How does an antibody grip a surface where acids, histidines and small polar groups lie among a few nonpolar patches? Each polar group it covers gives up water and needs a partner in return, while nonpolar groups need a close fit. This site on a DUF732 domain-containing protein from Mycobacterium poses that problem across helices and loops.

Target: MSTAGVLSAPLAEADQADDAFIATLEQHGLIVTDTSAFIAMGRAACGRLDKGQTPVAAALSVARDSDLSPHEAGYFIASSINSYCPQHKNLLPRH

Starting antibody Fv: VH: QVQLQQWGAGLLKPSETLSLTCGVYGESVSSSFWSWVRQPPGKRLEWIGEIHPIVGTLYHPSLKSRVTISLDMSKNQFSLNLTSVTAADTAVYFCARIDVPKRDALDPWGQGTLVTVSS VL: DIQMTQSPSFVSASVGDRVTITCRASQGVKTFVAWYQQKPGKAPKLVIYAASSLQSGVPSRFSGSGSGTEFTLTISSLQPEDFATYYCQHSYVGYSFGQGTKLEIK

Structure prediction before any mutation:
């Protein structure tokens, strides 16, 4: 019973982060046609930032490789940071 | 229905700072990307830059060193500052919302403000 | 930097005429193109977005087409209120506007 609970906790946390990520995108007007693809792209965006890519460069890569506009891609990168790699929040503006 | 109204001083001397404000009505300023565009007399529209509260700012490279676009969340407004103006900065200045569902088309626009920089 | 080149720069036409205005992007912009109508002393008004979608409240005589680098705005039967300057614009990498097409009564 406790072993199953431990294994379920990591999956539950991942599902919550993914659900929140998708909810945030839809809340700001992005049409999410393939949730698993968007989640994979959002998690991959953190990898690009880890390697030193700027948020602008990451957004342009997303726009090139998807149907997102550059503006949607910019918001996508900001949402990815907030959901998956908060260590990069210093790259976002303060308001 | 979203409406934009803009205000600011329309007559400047060379070297002064242009300062315009755009009030947003019917939508939170936090909900969209917001832009400034200008049109010199008899010439094409020129995009100046844009701001989003989370994504940040982007400016036209030719203006980047002189331009600042800012948000005021408490007043539901955004603003344009352009430093060290010259006669070349004489134009009608417009604020506009970037309508993301419409593939980033500009809609609506503010009414426009003529800014004249004396020679 | 993606440049937008409009043609023609000037059209003299009569009420009832069909007019086509073209816009060429220096690089591909997918369907991130809008068309605006501007009358003297007024802000631009959105007519077409996403290359071919008609803005709410704009008459159906206006239509847009194209993708990639070539785009057109067509007015199928000109009305007196259609005489204005028209601008294309891309929103793909930054914003760039065409130089405009002034449509005047013949």
């Amino acid at each position: 019973m406790s072993t199953a609970g431990v294994l379920s906790a990591p999956l539950a946390e991942a599902d919550q982060a993914d659900d929140a990520f998708i909810a945030t995108l839809e809340q700001h007007g992005l049409i999410v046609t393939d949730t698993s693809a968007f989640i994979a792209m959002g998690r991959a965006a953190c990898g690009r930032l880890d390697k030193g890519q700027t948020p602008v460069a990451a957004a342009l890569s997303v726009a090139r490789d998807s149907d997102l506009s550059p503006h949607e891609a910019g918001y996508f990168i900001a949402s990815s940071i907030n959901s998956y790699c908060p260590q990069h929040k210093n790259l976002l503006p303060r308001h | 229905q979203v409406q934009l109204q803009q205000w600011g001083a329309g007559l400047l001397k060379p070297s002064e700072t242009l300062s315009l404000t755009c009030g947003v009505y019917g939508e939170s300023v936090s909900s969209s990307f917001w832009s400034w565009v200008r049109q010199p007399p008899g010439k094409r529209l020129e995009w100046i830059g844009e701001i989003h509260p989370i994504v940040g700012t982007l400016y036209h490279p030719s203006l980047k060193s002189r331009v600042t676009i800012s948000l005021d969340m408490s007043k539901n407004q955004f603003s344009l500052n352009l430093t060290s103006v010259t006669a070349a900065d004489t134009a009608v200045y417009f604020c506009a919302r970037i309508d993301v569902p419409k593939r980033d088309a500009l809609d609506p626009w503010g009414q426009g403000t003529l800014v004249t920089v004396s020679s | 930097d993606i440049q937008m080149t409009q043609s023609p720069s000037f059209v003299s036409a009569s009420v009832g005429d069909r007019v086509t205005i073209t816009c060429r992007a220096s690089q591909g912009v997918k369907t991130f193109v809008a068309w605006y109508q501007q009358k003297p002393g007024k802000a631009p008004k959105l007519v077409i977005y996403a290359a071919s979608s008609l803005q709410s409240g704009v008459p159906s005589r206006f239509s847009g087409s194209g993708s990639g680098t070539e785009f057109t705005l067509t007015i199928s039967s000109l009305q007196p209120e259609d005489f204005a300057t028209y601008y294309c614009q891309h929103s793909y990498v930054g914003y760039s506007f065409g130089q405009g097409t002034k449509l005047e009564i013949k």

Numbering runs sequentially along each chain. All structures here, and every gain, loss or tie, come from computation rather than measurement. Each mutant is compared with the reference, the best design up to that point.

## Mutant 1: heavy-chain position 53

The replacement is heavy-chain proline 53 to serine, in CDR-H2, where the proline grazes the target's Pro93 and His95. Swapped into the reference, it is predicted not to alter binding, and is not kept. Serine is just as peripheral, suggesting that little depends on this side chain. Heavy-chain Arg103 loses its salt bridge to target Asp67 at no evident cost.

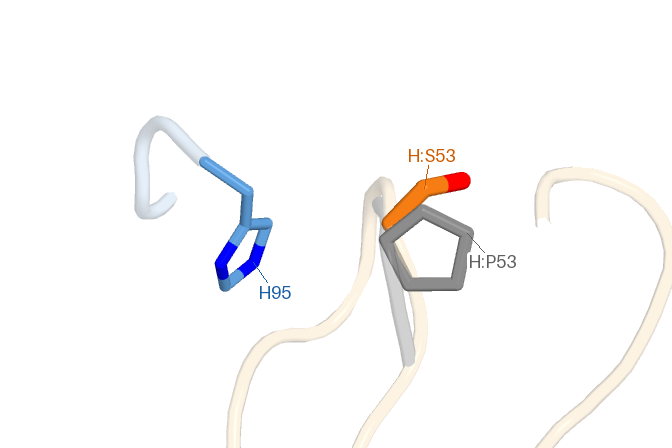
Heavy-chain proline 53 to serine near His95, with the old side chain gray, the new one orange and the target's residues blue. The close-ups each come from a single predicted structure, whose polar contacts are dashed; some don't hold up in repeat predictions, and the text doesn't count them.

## Mutant 2: light-chain position 30

Light-chain lysine 30 to arginine changes a CDR-L1 residue that hydrogen-bonds to the target backbone at Ala63 and Ser66. Predicted binding strength seems level with the reference, so lysine stays. Arginine bonds to the backbone at Ser66 and Leu68 instead. Either cation can apparently serve the carbonyl oxygens where this helix gives way to a loop.

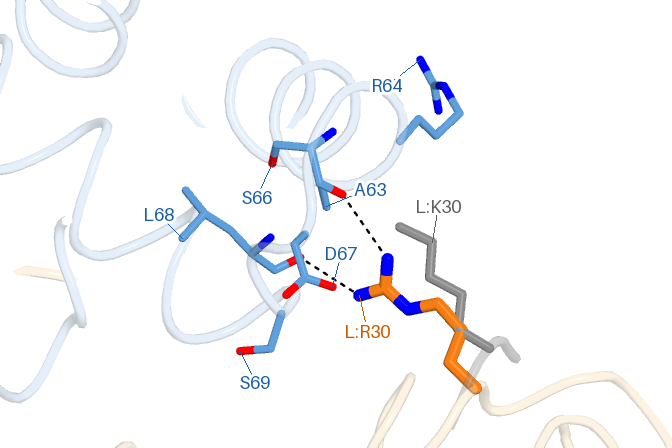
Light-chain lysine 30 to arginine beside target Ala63, Ser66 and Leu68.

## Mutant 3: light-chain position 32

Light-chain phenylalanine 32 to leucine removes a CDR-L1 ring that rests on target Ser69. The result is a predicted affinity gain, and this mutant becomes the reference.

Leucine still lies against Ser69. Heavy-chain His52 gains a hydrogen bond to target Tyr75, and heavy-chain Asp104 one to the His71 backbone. The Arg103 salt bridge to Asp67 and the packing of light-chain Tyr92 on target Pro70 are lost. A smaller nonpolar group may let the target settle better against the heavy chain.

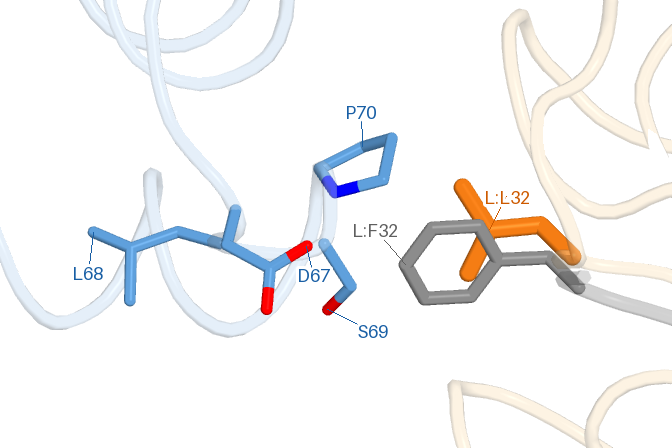
Light-chain phenylalanine 32 to leucine beside target Ser69 and Pro70.

## Mutant 4: heavy-chain position 50

Heavy-chain glutamate 50 to glutamine neutralizes a CDR-H2 acid that lies against target His71 and hydrogen-bonds to it. In predicted binding, the mutant is impaired, and glutamate stays. Glutamine preserves both contacts, so the difference probably lies in charge: a carboxylate is a stronger acceptor for an imidazole NH than an amide is.

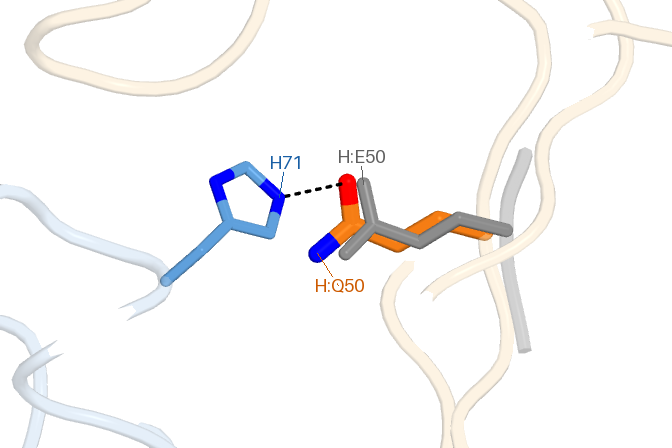
Heavy-chain glutamate 50 to glutamine beside target His71.

## Mutant 5: light-chain position 32

Light-chain leucine 32 to lysine puts a charge where leucine meets target Ser69. In the reference background, it is predicted to impair binding severely, and is dropped. The complex has no reliable modelled arrangement, so contacts cannot explain the result. The cost of stripping water from a charge in a snug space is one possibility.

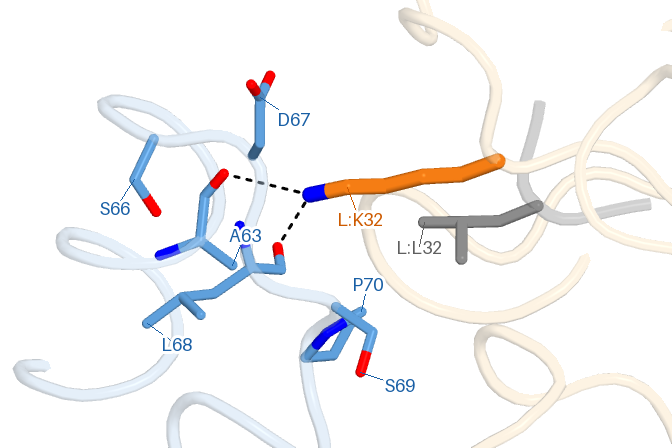
Light-chain leucine 32 to lysine, with target Ala63 and Ser66 through Pro70.

## Mutant 6: heavy-chain position 33

Heavy-chain phenylalanine 33 to isoleucine replaces a CDR-H1 ring that contacts target His71 and Tyr75 in the reference. Computed binding strength comes out lower, and the ring is retained.

Isoleucine reaches only Tyr75. Both hydrogen bonds gained with Leu32 disappear, and heavy-chain Asp104 approaches the like-charged target Glu72. New packing on target Gly29 and Pro70 does not compensate. A broad, flat side chain seems needed to span the two target rings.

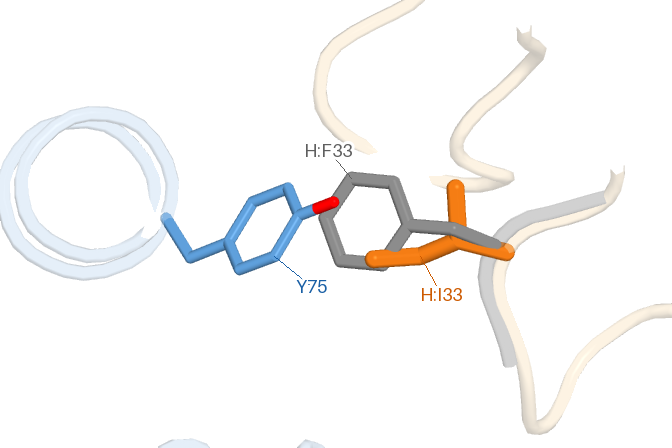
Heavy-chain phenylalanine 33 to isoleucine near target Tyr75, with the old binder laid onto the new pose.

## Mutant 7: light-chain position 92

Light-chain tyrosine 92 to leucine alters a CDR-L3 residue that only brushes target Arg64 and Pro70. Predicted affinity is at parity, and tyrosine remains. Leucine skims target Leu60 and Pro70, while light-chain Leu32 adds contact with Pro70. The aromatic ring appears dispensable at this edge.

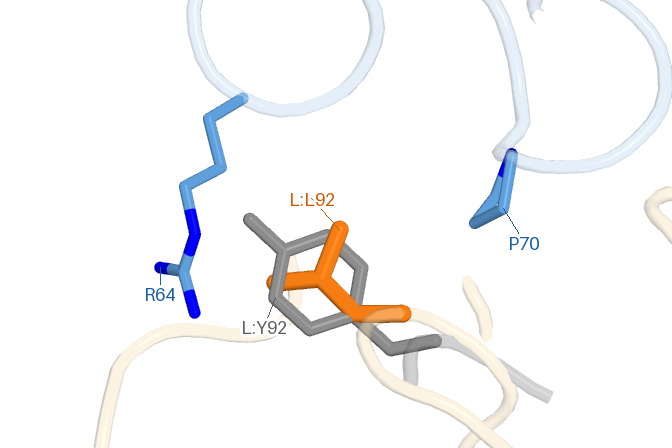
Light-chain tyrosine 92 to leucine near target Arg64 and Pro70.

## Mutant 8: heavy-chain position 50

Heavy-chain glutamate 50 to aspartate shortens the acid that bonds to and lies against target His71. Modelled binding is impaired, and the reference stands. Aspartate keeps the hydrogen bond but not the packing, and heavy-chain His52 loses its bond to Tyr75. Together with the glutamine mutant, this suggests that both charge and reach matter.

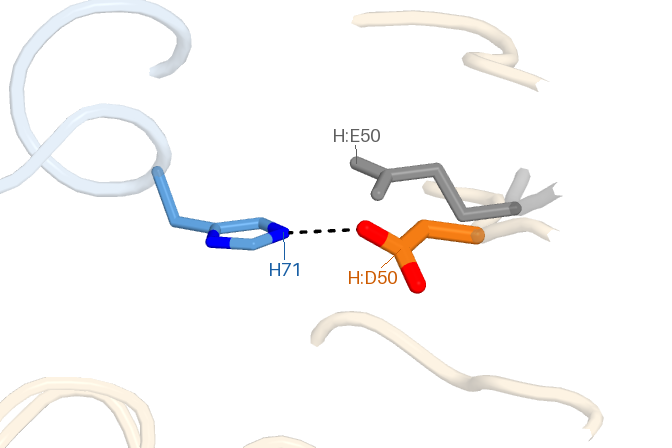
Heavy-chain glutamate 50 to aspartate beside target His71.

## Mutant 9: light-chain position 32

Light-chain leucine 32 to asparagine offers target Ser69 a polar neighbor of similar size to the leucine it touches. The swap is expected to weaken binding and is not adopted. Asparagine makes no lasting target contact. Heavy-chain Arg103 packs against Ser69 but gives up the salt bridge to Glu72 that it has in the reference. Small size alone seems insufficient without nonpolar character.

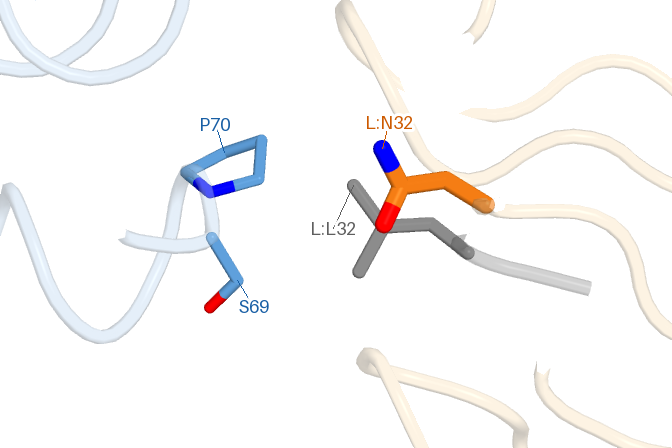
Light-chain leucine 32 to asparagine near target Ser69 and Pro70.

## Mutant 10: heavy-chain position 54

Heavy-chain isoleucine 54 to glutamate changes a CDR-H2 residue in glancing contact with target His28, Ala78, Leu92 and Pro93. Predicted binding strength is higher, and this mutant, which also carries Leu32, becomes the reference. Glutamate forms a hydrogen bond to His28. A loosely placed hydrophobic group probably contributes little here, whereas a carboxylate finds a specific partner.

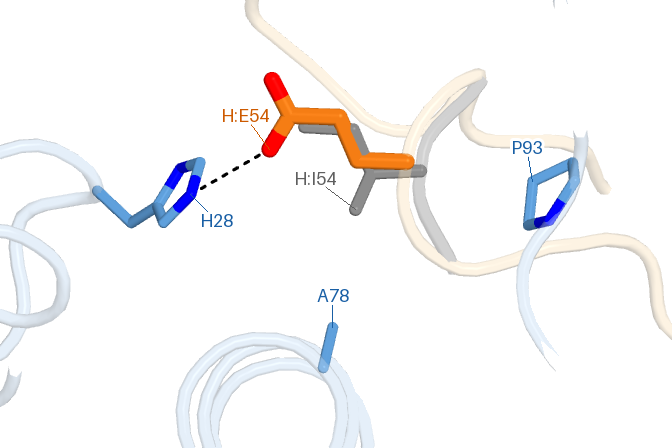
Heavy-chain isoleucine 54 to glutamate among target His28, Ala78 and Pro93.

## Mutant 11: light-chain position 92

Light-chain tyrosine 92 to arginine introduces a cation where the ring lightly touches target Ala63, Arg64 and Pro70. The prediction is a loss of affinity, so tyrosine stays. Arginine packs against Arg64 and bonds to its backbone, but heavy-chain Glu54 loses its bond to His28. That loss, or repulsion between the two arginines, may outweigh the added contacts.

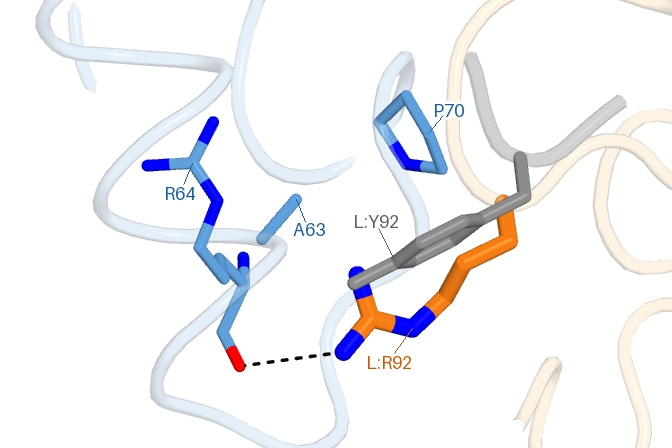
Light-chain tyrosine 92 to arginine near target Ala63, Arg64 and Pro70.

## Mutant 12: light-chain position 32

Light-chain leucine 32 to tyrosine places a hydroxyl-bearing ring where leucine rests on target Ser69. As modelled, binding is greatly impaired, and leucine is kept.

Tyrosine packs on Ser69 and bonds to its backbone. However, heavy-chain Arg103 loses its salt bridge to Glu72, while heavy-chain Asp104 and light-chain Lys30 lose their bonds to the His71 and Ala63 backbones, respectively. As with phenylalanine, the bulk may keep neighboring residues from their best positions.

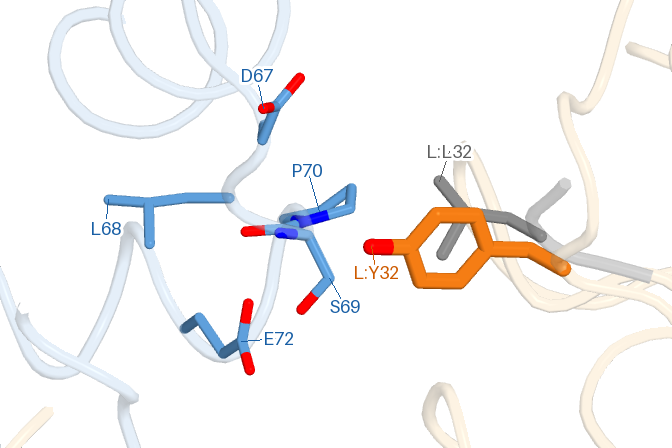
Light-chain leucine 32 to tyrosine near target Ser69, Pro70 and Glu72.

## Mutant 13: light-chain position 30

Light-chain lysine 30 to glutamate reverses the charge of the residue bonded to the target's Ala63 and Ser66 backbone. Placed in the reference, it is predicted to reduce binding, and is discarded. Glutamate merely grazes Ala63. Unlike lysine or arginine, a carboxylate cannot donate hydrogen bonds to carbonyls, which likely explains the decline.

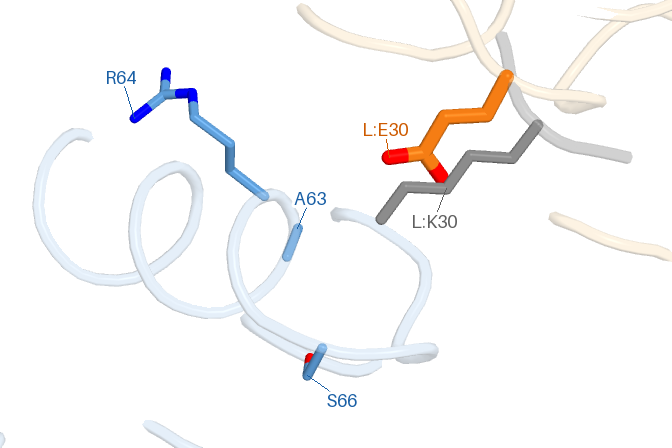
Heavy atoms of the light-chain lysine 30 to glutamate replacement, near target Ala63, Arg64 and Ser66.

## Mutant 14: heavy-chain position 33

Heavy-chain phenylalanine 33 to valine shrinks the side chain spanning target His71 and Tyr75. Predicted binding strength falls far below the reference, and phenylalanine stays.

Valine touches only His71. Heavy-chain His52 gains contacts with His71 and Gly74 but loses its bond to Tyr75. Heavy-chain Val55 also leaves Tyr75, and Glu54 releases His28. Like isoleucine, valine covers just one target ring, and CDR-H2 seems to rearrange around the gap.

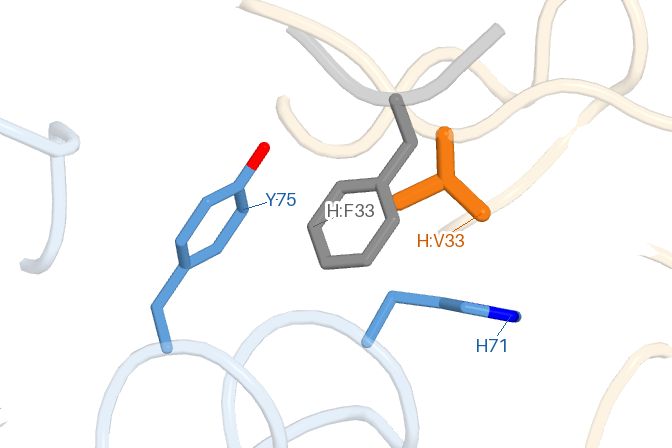
Heavy-chain phenylalanine 33 to valine beside target His71 and Tyr75.

## Mutant 15: heavy-chain position 100

Heavy-chain valine 100 to asparagine adds polarity where CDR-H3 presses on target Glu72 and Tyr75. Affinity is predicted to drop, and valine is retained.

Asparagine finds no stable partner. Heavy-chain Pro101 picks up contacts with Ser69, His71 and Glu72, but Arg103 loses its links to Asp67 and Glu72, and Asp104 its bond to the His71 backbone. Valine's nonpolar contact probably helps hold the loop in register.

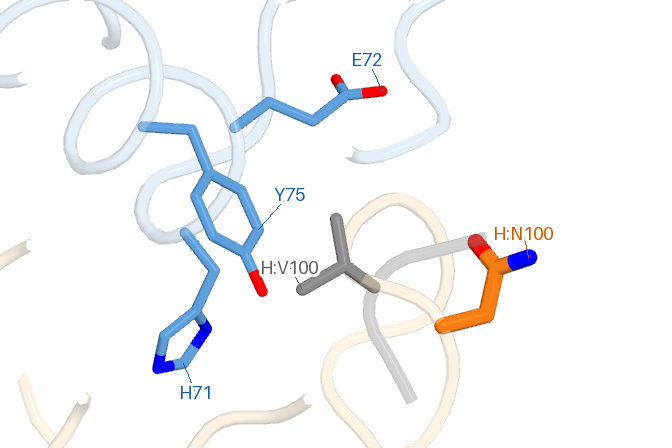
Heavy-chain valine 100 to asparagine near target His71, Glu72 and Tyr75.

## What the target wants

The best design is mutant 10, combining light-chain phenylalanine 32 to leucine with heavy-chain isoleucine 54 to glutamate. It is predicted to bind far better than the starting antibody, with moderate confidence in the modelled interface.

Final Fv: VH: QVQLQQWGAGLLKPSETLSLTCGVYGESVSSSFWSWVRQPPGKRLEWIGEIHPEVGTLYHPSLKSRVTISLDMSKNQFSLNLTSVTAADTAVYFCARIDVPKRDALDPWGQGTLVTVSS VL: DIQMTQSPSFVSASVGDRVTITCRASQGVKTLVAWYQQKPGKAPKLVIYAASSLQSGVPSRFSGSGSGTEFTLTISSLQPEDFATYYCQHSYVGYSFGQGTKLEIK

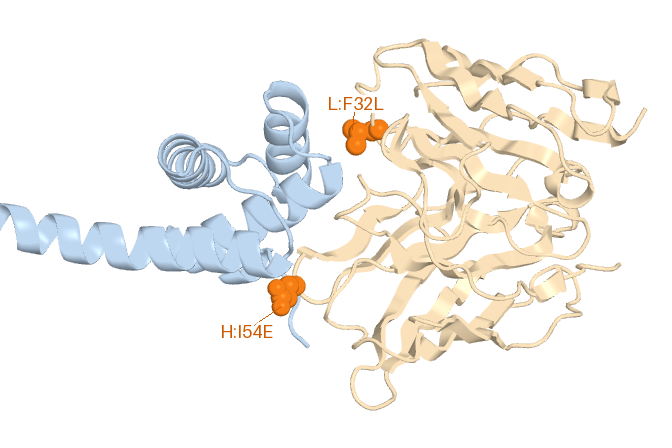
The whole final complex, with the target pale blue, the antibody pale orange and the side chains that differ from the start as orange spheres.

The modelled interface centers on target His71 and Tyr75. Around them, the predictions favor an aromatic ring at heavy-chain 33, a full-length acid at heavy-chain 50 and a nonpolar residue at heavy-chain 100. Heavy-chain His52, Val55, Ile98, Arg103 and Asp104 and light-chain Tyr95 complete the contact surface, although none is tested by replacement.

Farther out, the predictions favor glutamate at heavy-chain 54 for target His28, a cationic donor at light-chain 30 for the backbone near Ser66, and a compact nonpolar side chain at light-chain 32 against Ser69. Heavy-chain 53 tolerates serine, and light-chain 92 tolerates leucine.

They disfavor small branched residues at heavy-chain 33, a shortened or neutralized acid at heavy-chain 50, and a polar amide at heavy-chain 100. On the light chain, they disfavor bulk, polarity or charge at 32, an acid at 30, and arginine at 92, beside target Arg64. A new hydrogen bond appears worthwhile only when the surrounding contacts survive it.